Client: Which residue stands out at this site?

Consultant: A helical arginine on the target, PRTRC system protein C from Marinobacterium. Our antibody Fv meets it with a salt bridge, a backbone hydrogen bond and nonpolar packing. All structures and outcomes here are computed, not measured.

Client: The target sequence is: MNRIFAIGTLTEIPDPAPLGSLQDAYELLAQRFPQIRHSAVFESDAVAVDESTVRYTIPLPVMKTNG

The starting Fv is: VH: QVQLVQSGAEVKKPGSSVKVSCKASGGNFRDHYLSWVRQAPGQGLEWMGWIFPMFSYTNYAQKFQGRVIITADESSNTAYMELNSLKSEDTAVYYCAKHLSELEVDERLTLYFIIYIWGQGTMVTVSS VL: DIVLTQTPLSLPVSLGDQASISCRSSQSLSGFPGSRHLHWYLQKPGQSPKLLIYKNSIRASGVPDRFSGSGSGTDFTLKISRVEAEDLGVYFCSQGHIFRGSTFGAGTKLELK

Structure prediction before any mutation:
């Protein structure tokens, strides 16, 4: 199963670690998108986009809000 | 709007290599898929491969696997296609082309491999 | 690889004619999962190809409404309701998937009689 990632307006970022774990991919993405370091991604977040491809949407952290 | 400007025409001998450049201006390409497509004189279009420059991740058409190398340099906003072991059959115009992104339309489109912005083409002539 | 077969390869017309170009895929291009869509490009003489229609039927920006695409599965059609001189050139259908690559039809040359 191929992985792609969505971060903000970029919705089809290719997997930077296709032979690695989901966490390996997340850590490489965080090097290019530091704002996701306060977020998380889980295997259960996968959404199928076709028969061989899943997308993981990594949410951007919400800025501090009124309490 | 992004424009893609390619290097000039080349004449090569069989067995040699060629490296064609493709520079983006008016925007960046590091977070977009970029393809190379060729067209032999009087013939149709043939996809060679793509690169996602941010990670230098590539996918090559089977026909060119082992002969083509696609690279990118983020700092110069330039992509390259190198084709090795040239034959007369490789005589063609070589295009770089940027894929359509959802920022340019209100849809999720990239998986469907939609090519939108094309460079002007680079003629490579392989003659013995 | 998915083979796209275009017919006709040459289509002579008079200005004002309706034109119809067929593209047939060796494998179905519809349905989830495995959704793939057909795209059309126009290459005018001496120019790079330009996107005309994507996802079977959606016109690219600036493409006149006399162009329409239809079809699903294995059979797709591009129609031009009234051919104008600026429409002459070679039309290519295409399909692709980021992990499986892209293929093009052989082209249909739209030319004056």
């Amino acid at each position: 199963m191929n992985r792609i990632f969505a971060i903000g307006t970029l919705t089809e970022i290719p997997d930077p670690a296709p032979l690695g774990s989901l966490q390996d991919a997340y850590e490489l993405l965080a090097q290019r998108f530091p704002q996701i370091r306060h977020s998380a991604v889980f295997e259960s977040d996968a959404v199928a986009v076709d028969e061989s491809t899943v997308r993981y949407t990594i949410p951007l952290p919400v800025m501090k809000t009124n309490g | 709007q992004v424009q893609l400007v390619q290097s000039g025409a080349e004449v090569k001998k069989p067995g040699s290599s060629v490296k064609v450049s493709c520079k983006a201006s008016g925007g960046n390409f590091r977070d977009h898929y970029l393809s190379w497509v060729r067209q032999a004189p009087g013939q149709g279009l043939e996809w060679m491969g793509w690169i996602f420059p941010m990670f230098s991740y590539t996918n090559y058409a089977q026909k060119f696997q082992g002969r083509v190398i696609i690279t990118a340099d983020e700092s110069s906003n330039t992509a390259y296609m190198e084709l090795n072991s040239l034959k007369s059959e490789d005589t063609a115009v070589y295009y770089c082309a940027k894929h359509l992104s959802e920022l340019e339309v209100d849809e999720r489109l990239t998986l469907y491999f939609i090519i939108y912005i094309w460079g002007q083409g680079t003629m490579v002539t392989v003659s013995s | 690889d998915i083979v796209l077969t275009q017919t006709p390869l040459s289509l002579p017309v008079s200005l004002g004619d309706q034109a119809s170009i067929s593209c047939r895929s060796s494998q179905s291009l519809s349905g989830f999962p495995g959704s793939r869509h057909l795209h059309w490009y126009l290459q005018k003489p001496g120019q790079s190809p330009k996107l005309l229609i994507y996802k079977n039927s959606i016109r690219a920006s600036g493409v006149p409404d006399r162009f329409s695409g239809s079809g699903s599965g294995t059979d797709f059609t591009l129609k031009i309701s009234r051919v104008e001189a600026e429409d002459l050139g070679v039309y290519f259908c295409s399909q692709g998937h980021i992990f499986r690559g892209s293929t093009f039809g052989a082209g249909t040359k739209l030319e004056l009689k």

Consultant: Numbering is sequential along each chain. Antibody residues are marked heavy or light; unmarked ones, like that arginine, R32, are the target's. The template is the best design so far.

Client: Is heavy L103P with light F99S a worse binder than the start?

Consultant: Yes, it is predicted to bind worse, with no reliable pose. Heavy L103 in CDR-H3 rests on T9, and light F99 in CDR-L3 covers N2, I4 and T53. Proline restricts the loop and serine offers little surface, so either could be responsible.

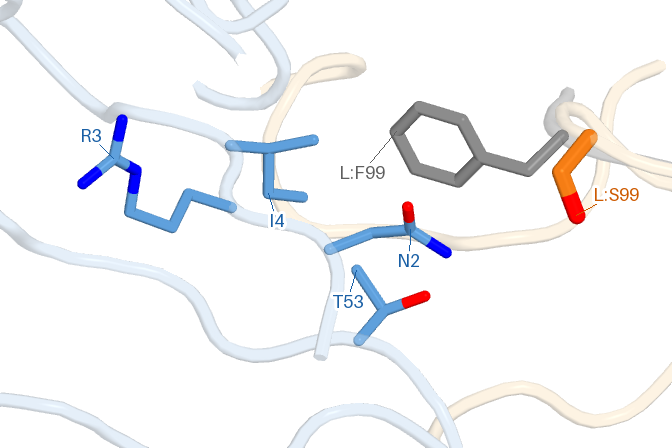
Light F99S overlaid on the earlier pose near N2, I4 and T53, with the old side chain gray, the new orange and target residues blue. Only one of the repeated predictions is pictured each time, with dashes for its possible hydrogen bonds; the description keeps to bonds found in a majority of the models.

Client: How does heavy F52I with light H97R compare?

Consultant: It is expected to bind worse, and its placement is uncertain. Heavy F52 in CDR-H2 lies against I13 and P14, while light H97 hydrogen-bonds to D50. Arginine complements that acid in charge, but may be too long; losing the phenylalanine ring could equally explain it.

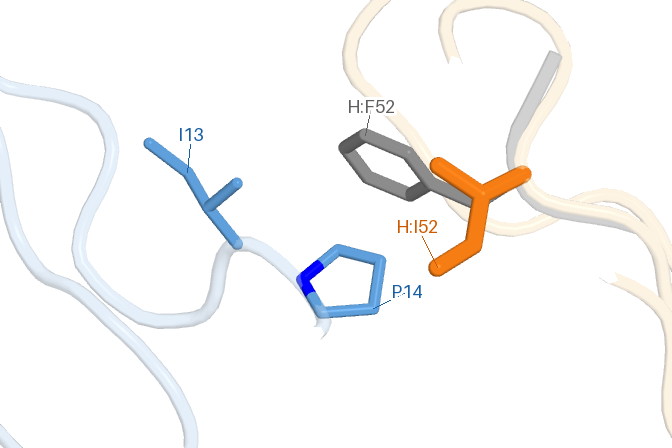
Heavy F52I overlaid on the earlier pose beside I13 and P14.

Client: What does heavy Y33L do?

Consultant: It weakens predicted binding and leaves no dependable pose. This CDR-H1 tyrosine hydrogen-bonds to the E12 backbone and touches P14. Leucine lacks both hydroxyl and ring, so hydrophobicity alone seems insufficient.

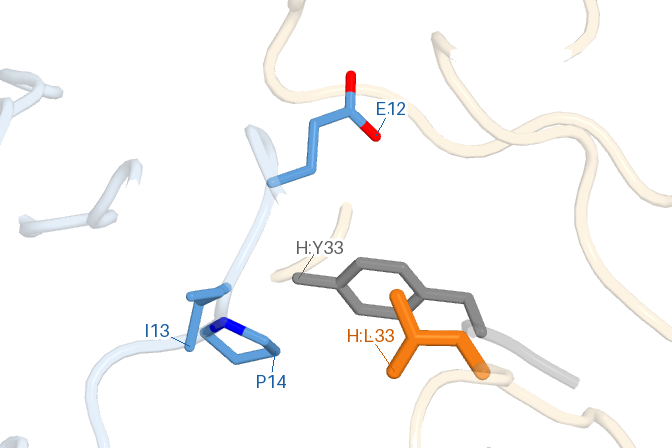
Heavy Y33L beside E12, I13 and P14.

Client: Can I order heavy L111N without losing binding?

Consultant: No, predicted binding drops, and the complex is uncertain. Heavy L111 in CDR-H3 nestles against I4, V49 and T53. That largely nonpolar strand surface probably cannot repay an amide for shedding water.

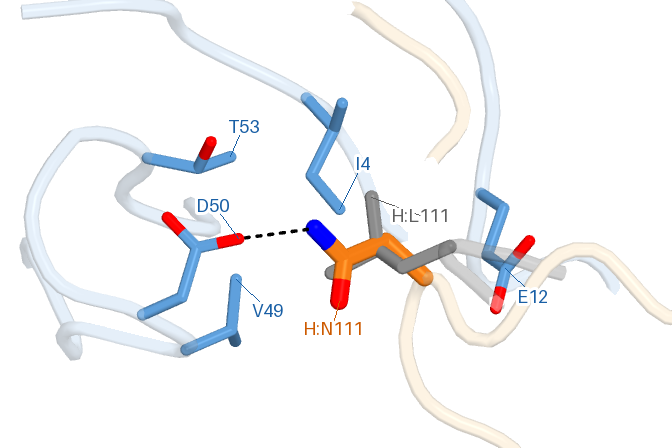
Heavy L111N near I4, V49 and T53.

Client: How would heavy V105S/L109I with light P33K/G34T change engagement?

Consultant: Modelled engagement strengthens greatly, making this the template. In CDR-L1, light K33 keeps proline's contact with D50 and adds a backbone hydrogen bond to E51, plausibly because lysine has the backbone NH that proline lacks. Light S35 gains a hydrogen bond to D50, though heavy T110 loses its backbone bond to E12. The other three positions make little or no contact, and no mutation can be credited separately.

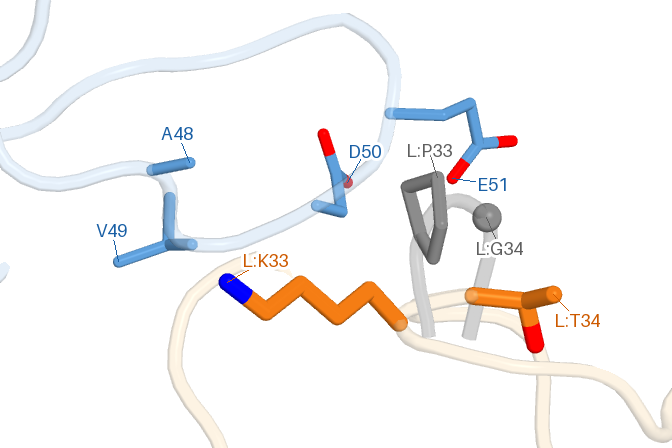
Light P33K/G34T beside V49, D50 and E51.

Client: Is heavy D31E/T110Y with light K33G/R100Y worse than that?

Consultant: Yes, the prediction is weaker. Heavy E31 still touches L10, and light Y100 still hydrogen-bonds to S52. Heavy Y110 trades a bond to R55 for contact with E12, while light G33 loses the E51 bond. Packing on T9 and I4 also goes, and the losses apparently outweigh the gains.

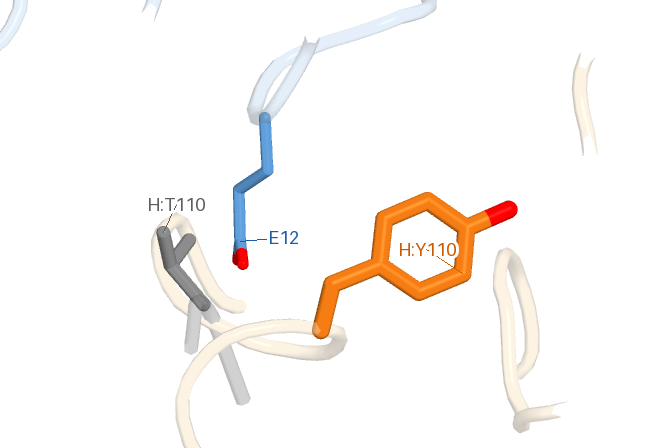
Heavy T110Y beside E12, with the old binder overlaid on the new pose.

Client: How does heavy Y57F/S101F with light S35T/R100F compare?

Consultant: Far worse in the prediction, with no trustworthy pose. Heavy Y57 covers P14 and P18, and phenylalanine keeps its ring. Added bulk at heavy 101 near E12, or disturbed hydrogen bonds from light S35 to D50 and light R100 to S52, could instead be the cause.

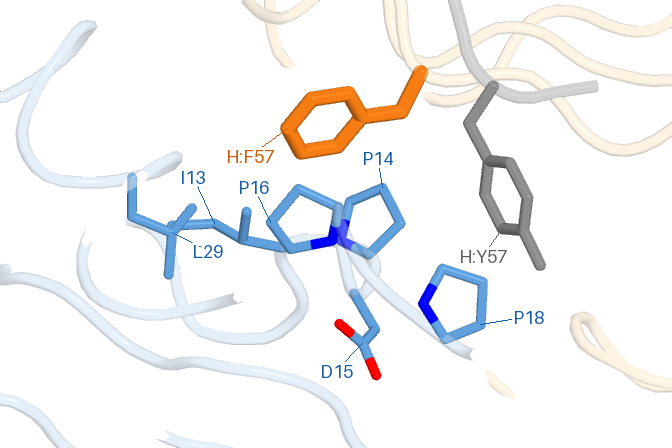
Heavy Y57F near P14, P16 and P18.

Client: What does heavy Y33N/I109A/L111I with light R100L do?

Consultant: It sharply weakens computed binding, and the pose changes. Heavy A109 touches E12, but the other three lose their hold on the target. Asparagine may be too short to replace tyrosine, and leucine's side chain cannot hydrogen-bond to S52.

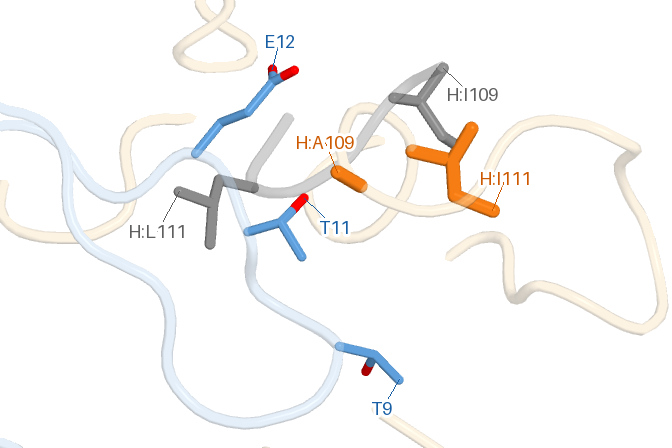
Heavy L111I/I109A near T9, T11 and E12, with the old binder overlaid on the new pose.

Client: Can I order light S35R without losing binding?

Consultant: No, binding is expected to fall. Serine hydrogen-bonds to D50, whereas arginine finds no lasting partner. The light K33 bond to E51 and heavy L111 contact with I4 also disappear. On this template, the small hydroxyl seems more useful than a positive charge.

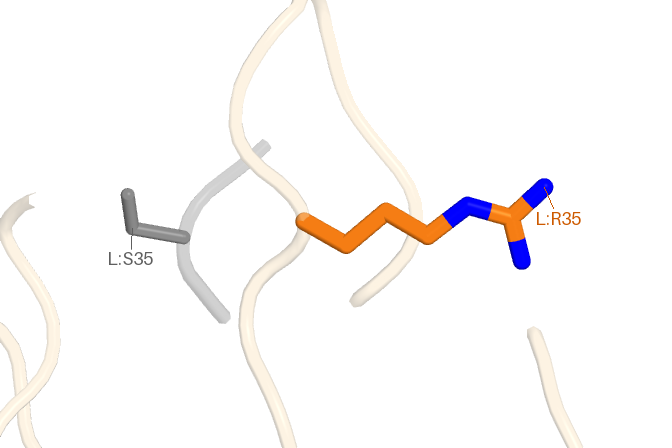
Light S35R, with the old binder overlaid on the new pose and no target residue close enough to draw.

Client: How would heavy Y57E change engagement?

Consultant: Predicted engagement weakens greatly, and no pose is convincing. Aromatic rings sit well against prolines such as P14 and P18; a carboxylate is probably a poor substitute.

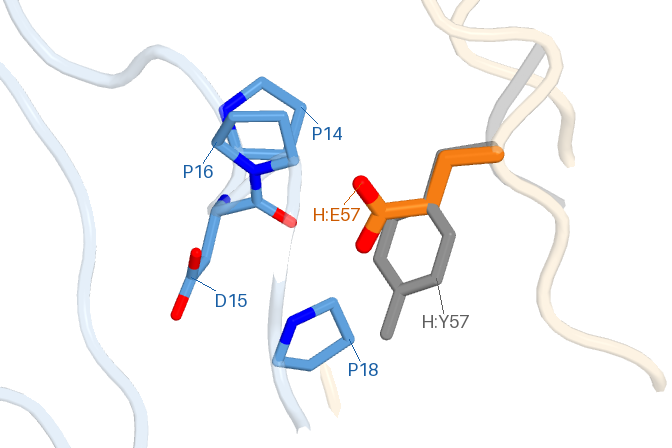
Heavy Y57E near P14, D15, P16 and P18.

Client: Is heavy Y57A/L111F a worse binder?

Consultant: Yes, much worse as modelled. Heavy A57 keeps P14 but loses P18. Heavy F111 keeps I4 and V49 and gains a backbone bond to E12, but loses T53. Hydrogen bonds to R55 and E51 vanish too. Shrinking one side chain or enlarging the other could each spoil the fit.

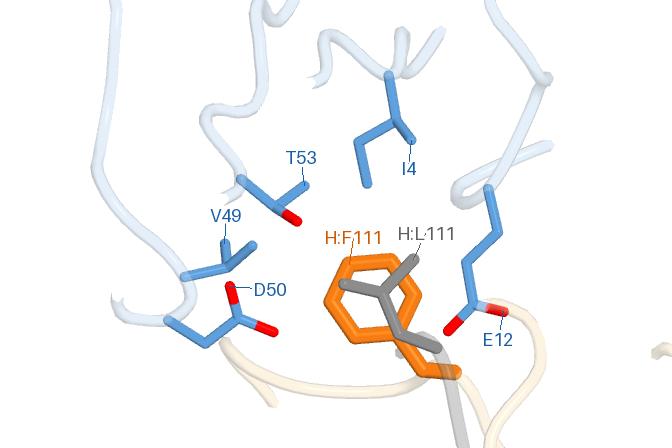
Heavy L111F near I4, E12 and V49.

Client: How does heavy Y33V/L111I with light F99Y/R100L compare?

Consultant: Predicted binding is far worse, with the docking unresolved. The heavy Y33 bond to E12 and light R100 bond to S52 lose their donors, and both side chains facing I4 change. Their separate effects are unknown.

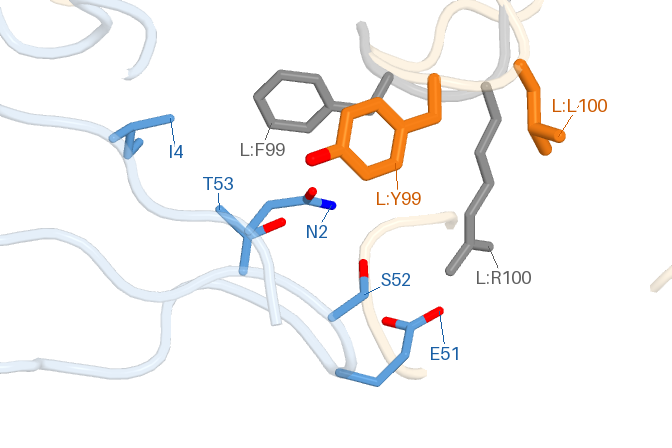
Light F99Y/R100L overlaid on the earlier pose near N2, I4 and S52.

Client: What does heavy Y33W/L100H/L103E with light S35Q do?

Consultant: It greatly weakens expected binding, without a credible pose. Tryptophan is aromatic but may not reproduce tyrosine's bond to E12. Heavy L100 has no regular contact, while the other mutations put a charge by T9 and lengthen the side chain facing D50, so the cause stays open.

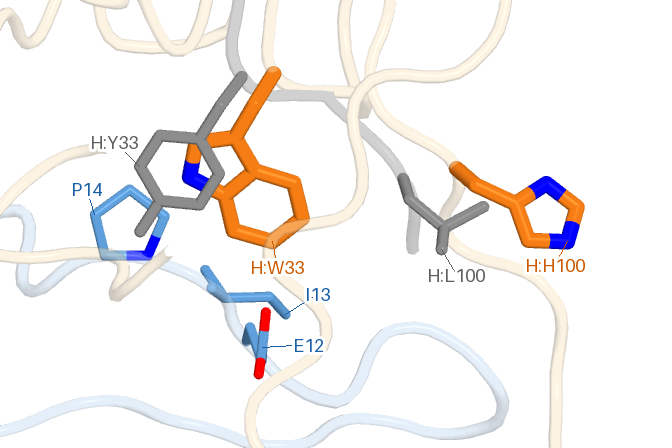
Heavy Y33W/L100H near E12, I13 and P14.

Client: Can I order heavy W50M/L111V without losing binding?

Consultant: Yes, predicted binding improves, and this becomes the template. Heavy V111 keeps V49 and T53 but releases I4; heavy 50 makes no steady contact either way. Heavy R108 and heavy T110 gain backbone bonds to R55, while the bond to T11 and packing on T9 go. Smaller side chains may let CDR-H3 settle against that strand, though neither mutation is tested alone.

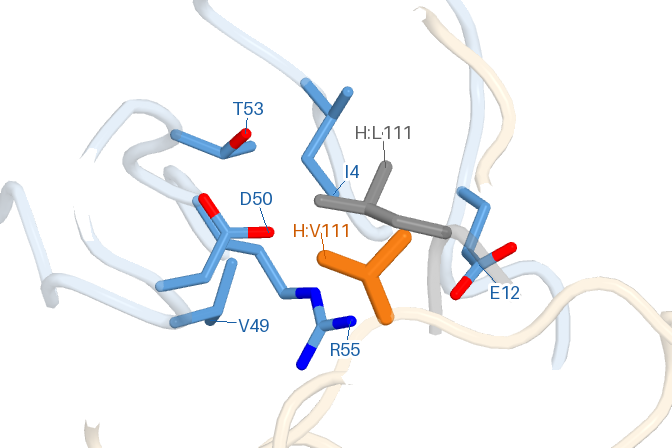
Heavy L111V near V49, T53 and R55.

Client: How would heavy F55H/Y57Q/V111H with light F32L change engagement?

Consultant: Computed engagement weakens severely, and the pose is unreliable. Heavy F55 lies on P16, L29 and R32, heavy Y57 on P14, and heavy V111 on V49 and T53. All three become more polar, which probably suits those surfaces poorly. Light F32 also loses its ring beside A48 and D50.

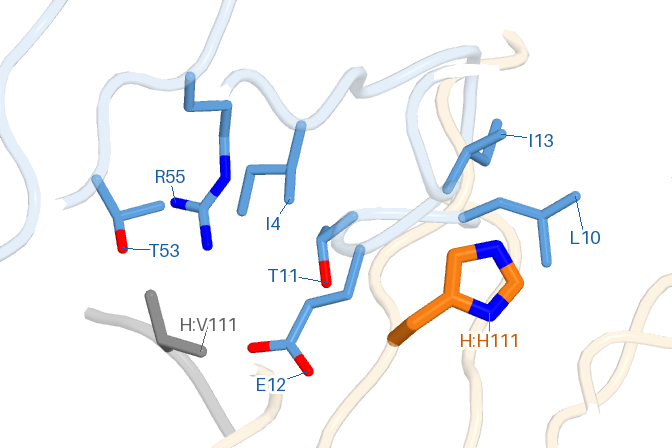
Heavy V111H overlaid on the earlier pose near I4, T53 and R55.

Client: Is light S35R a worse binder than the current template?

Consultant: No, it is predicted to bind better, and we carry it forward. Here serine only packs on D50, so there is no hydrogen bond to sacrifice, which may explain the reversal. Arginine merely grazes V49 and D50, but light F32 gains packing and a backbone bond with E51, while heavy V111 releases V49. The benefit looks indirect.

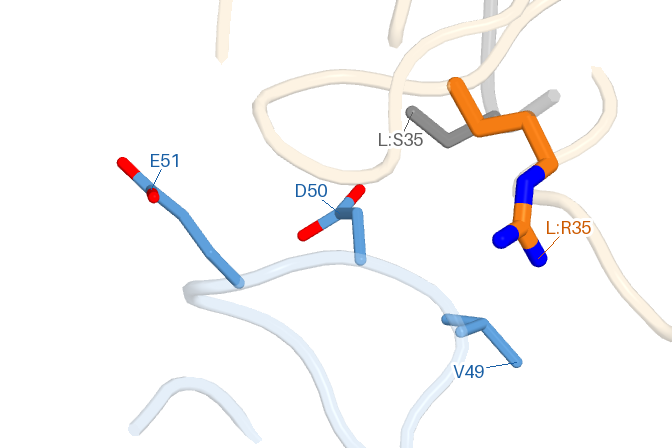
Light S35R near V49, D50 and E51.

Client: How does heavy M50W/R108I compare?

Consultant: It is expected to bind far worse. Heavy R108 bonds to the G8 backbone, rests on T11 and makes a backbone bond to R55; isoleucine keeps none of these. Heavy T110 loses R55 too. The restored tryptophan makes no steady contact, but might displace the loop.

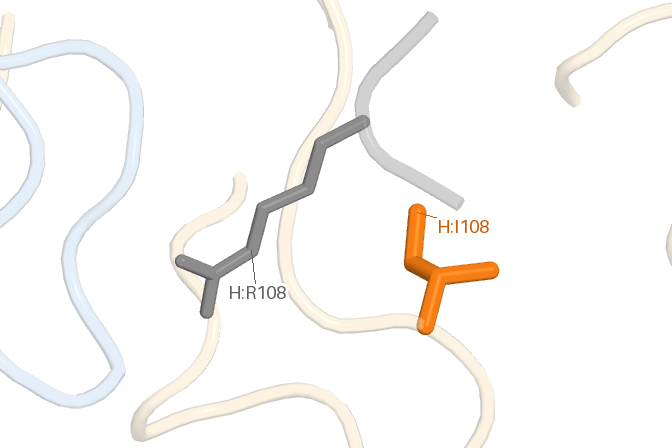
Heavy R108I, with the old binder overlaid on the new pose and no target residue close enough to draw.

Client: What does heavy R108I with light F32I do?

Consultant: It weakens modelled binding. This time heavy I108 keeps T11 and the R55 backbone bond, but its side chain cannot bond to G8. Light I32 loses A48 and the E51 bond, only skimming D50 and E51. Either loss could account for the drop.

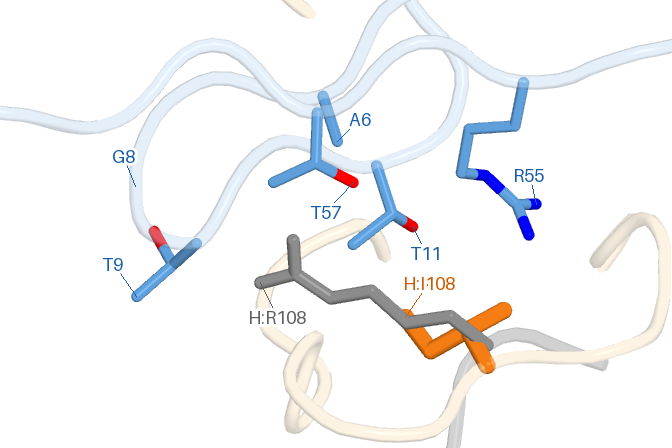
Heavy R108I near G8, T11 and R55.

Client: Which design is best overall?

Consultant: The one with heavy W50M/V105S/L109I/L111V and light P33K/G34T/S35R. It is predicted to bind far better than the start, with a confidently modelled interface.

Its sequence is: VH: QVQLVQSGAEVKKPGSSVKVSCKASGGNFRDHYLSWVRQAPGQGLEWMGMIFPMFSYTNYAQKFQGRVIITADESSNTAYMELNSLKSEDTAVYYCAKHLSELESDERITVYFIIYIWGQGTMVTVSS VL: DIVLTQTPLSLPVSLGDQASISCRSSQSLSGFKTRRHLHWYLQKPGQSPKLLIYKNSIRASGVPDRFSGSGSGTDFTLKISRVEAEDLGVYFCSQGHIFRGSTFGAGTKLELK

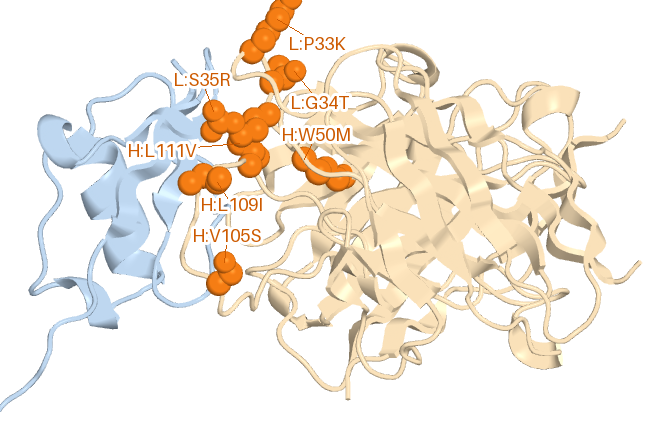
The final complex, with the target pale blue, the binder pale orange and side chains differing from the start as orange spheres.

Client: What does this target want from a binder?

Consultant: The predictions favor aromatics along its E12 to P16 loop: tyrosine at heavy 33 and heavy 57, both supported by single mutations, and phenylalanine at heavy 52 and heavy 55. Heavy M54 and heavy E74 hold R32 in the best model, though neither is varied.

Along the strands, they favor a compact nonpolar residue at heavy 111, arginine at heavy 108 reaching G8, and CDR-H3 backbone bonds to R55. Light F99 covers I4, light H97 bonds to D50, and light F32 bonds to E51 beside light K33, although evidence for these comes from combined mutations.

They argue against removing those rings, putting an acid at heavy 57 or a polar residue at heavy 111, and assuming that a positive charge near D50 always helps. The predicted value of light R35 depends on the template around it.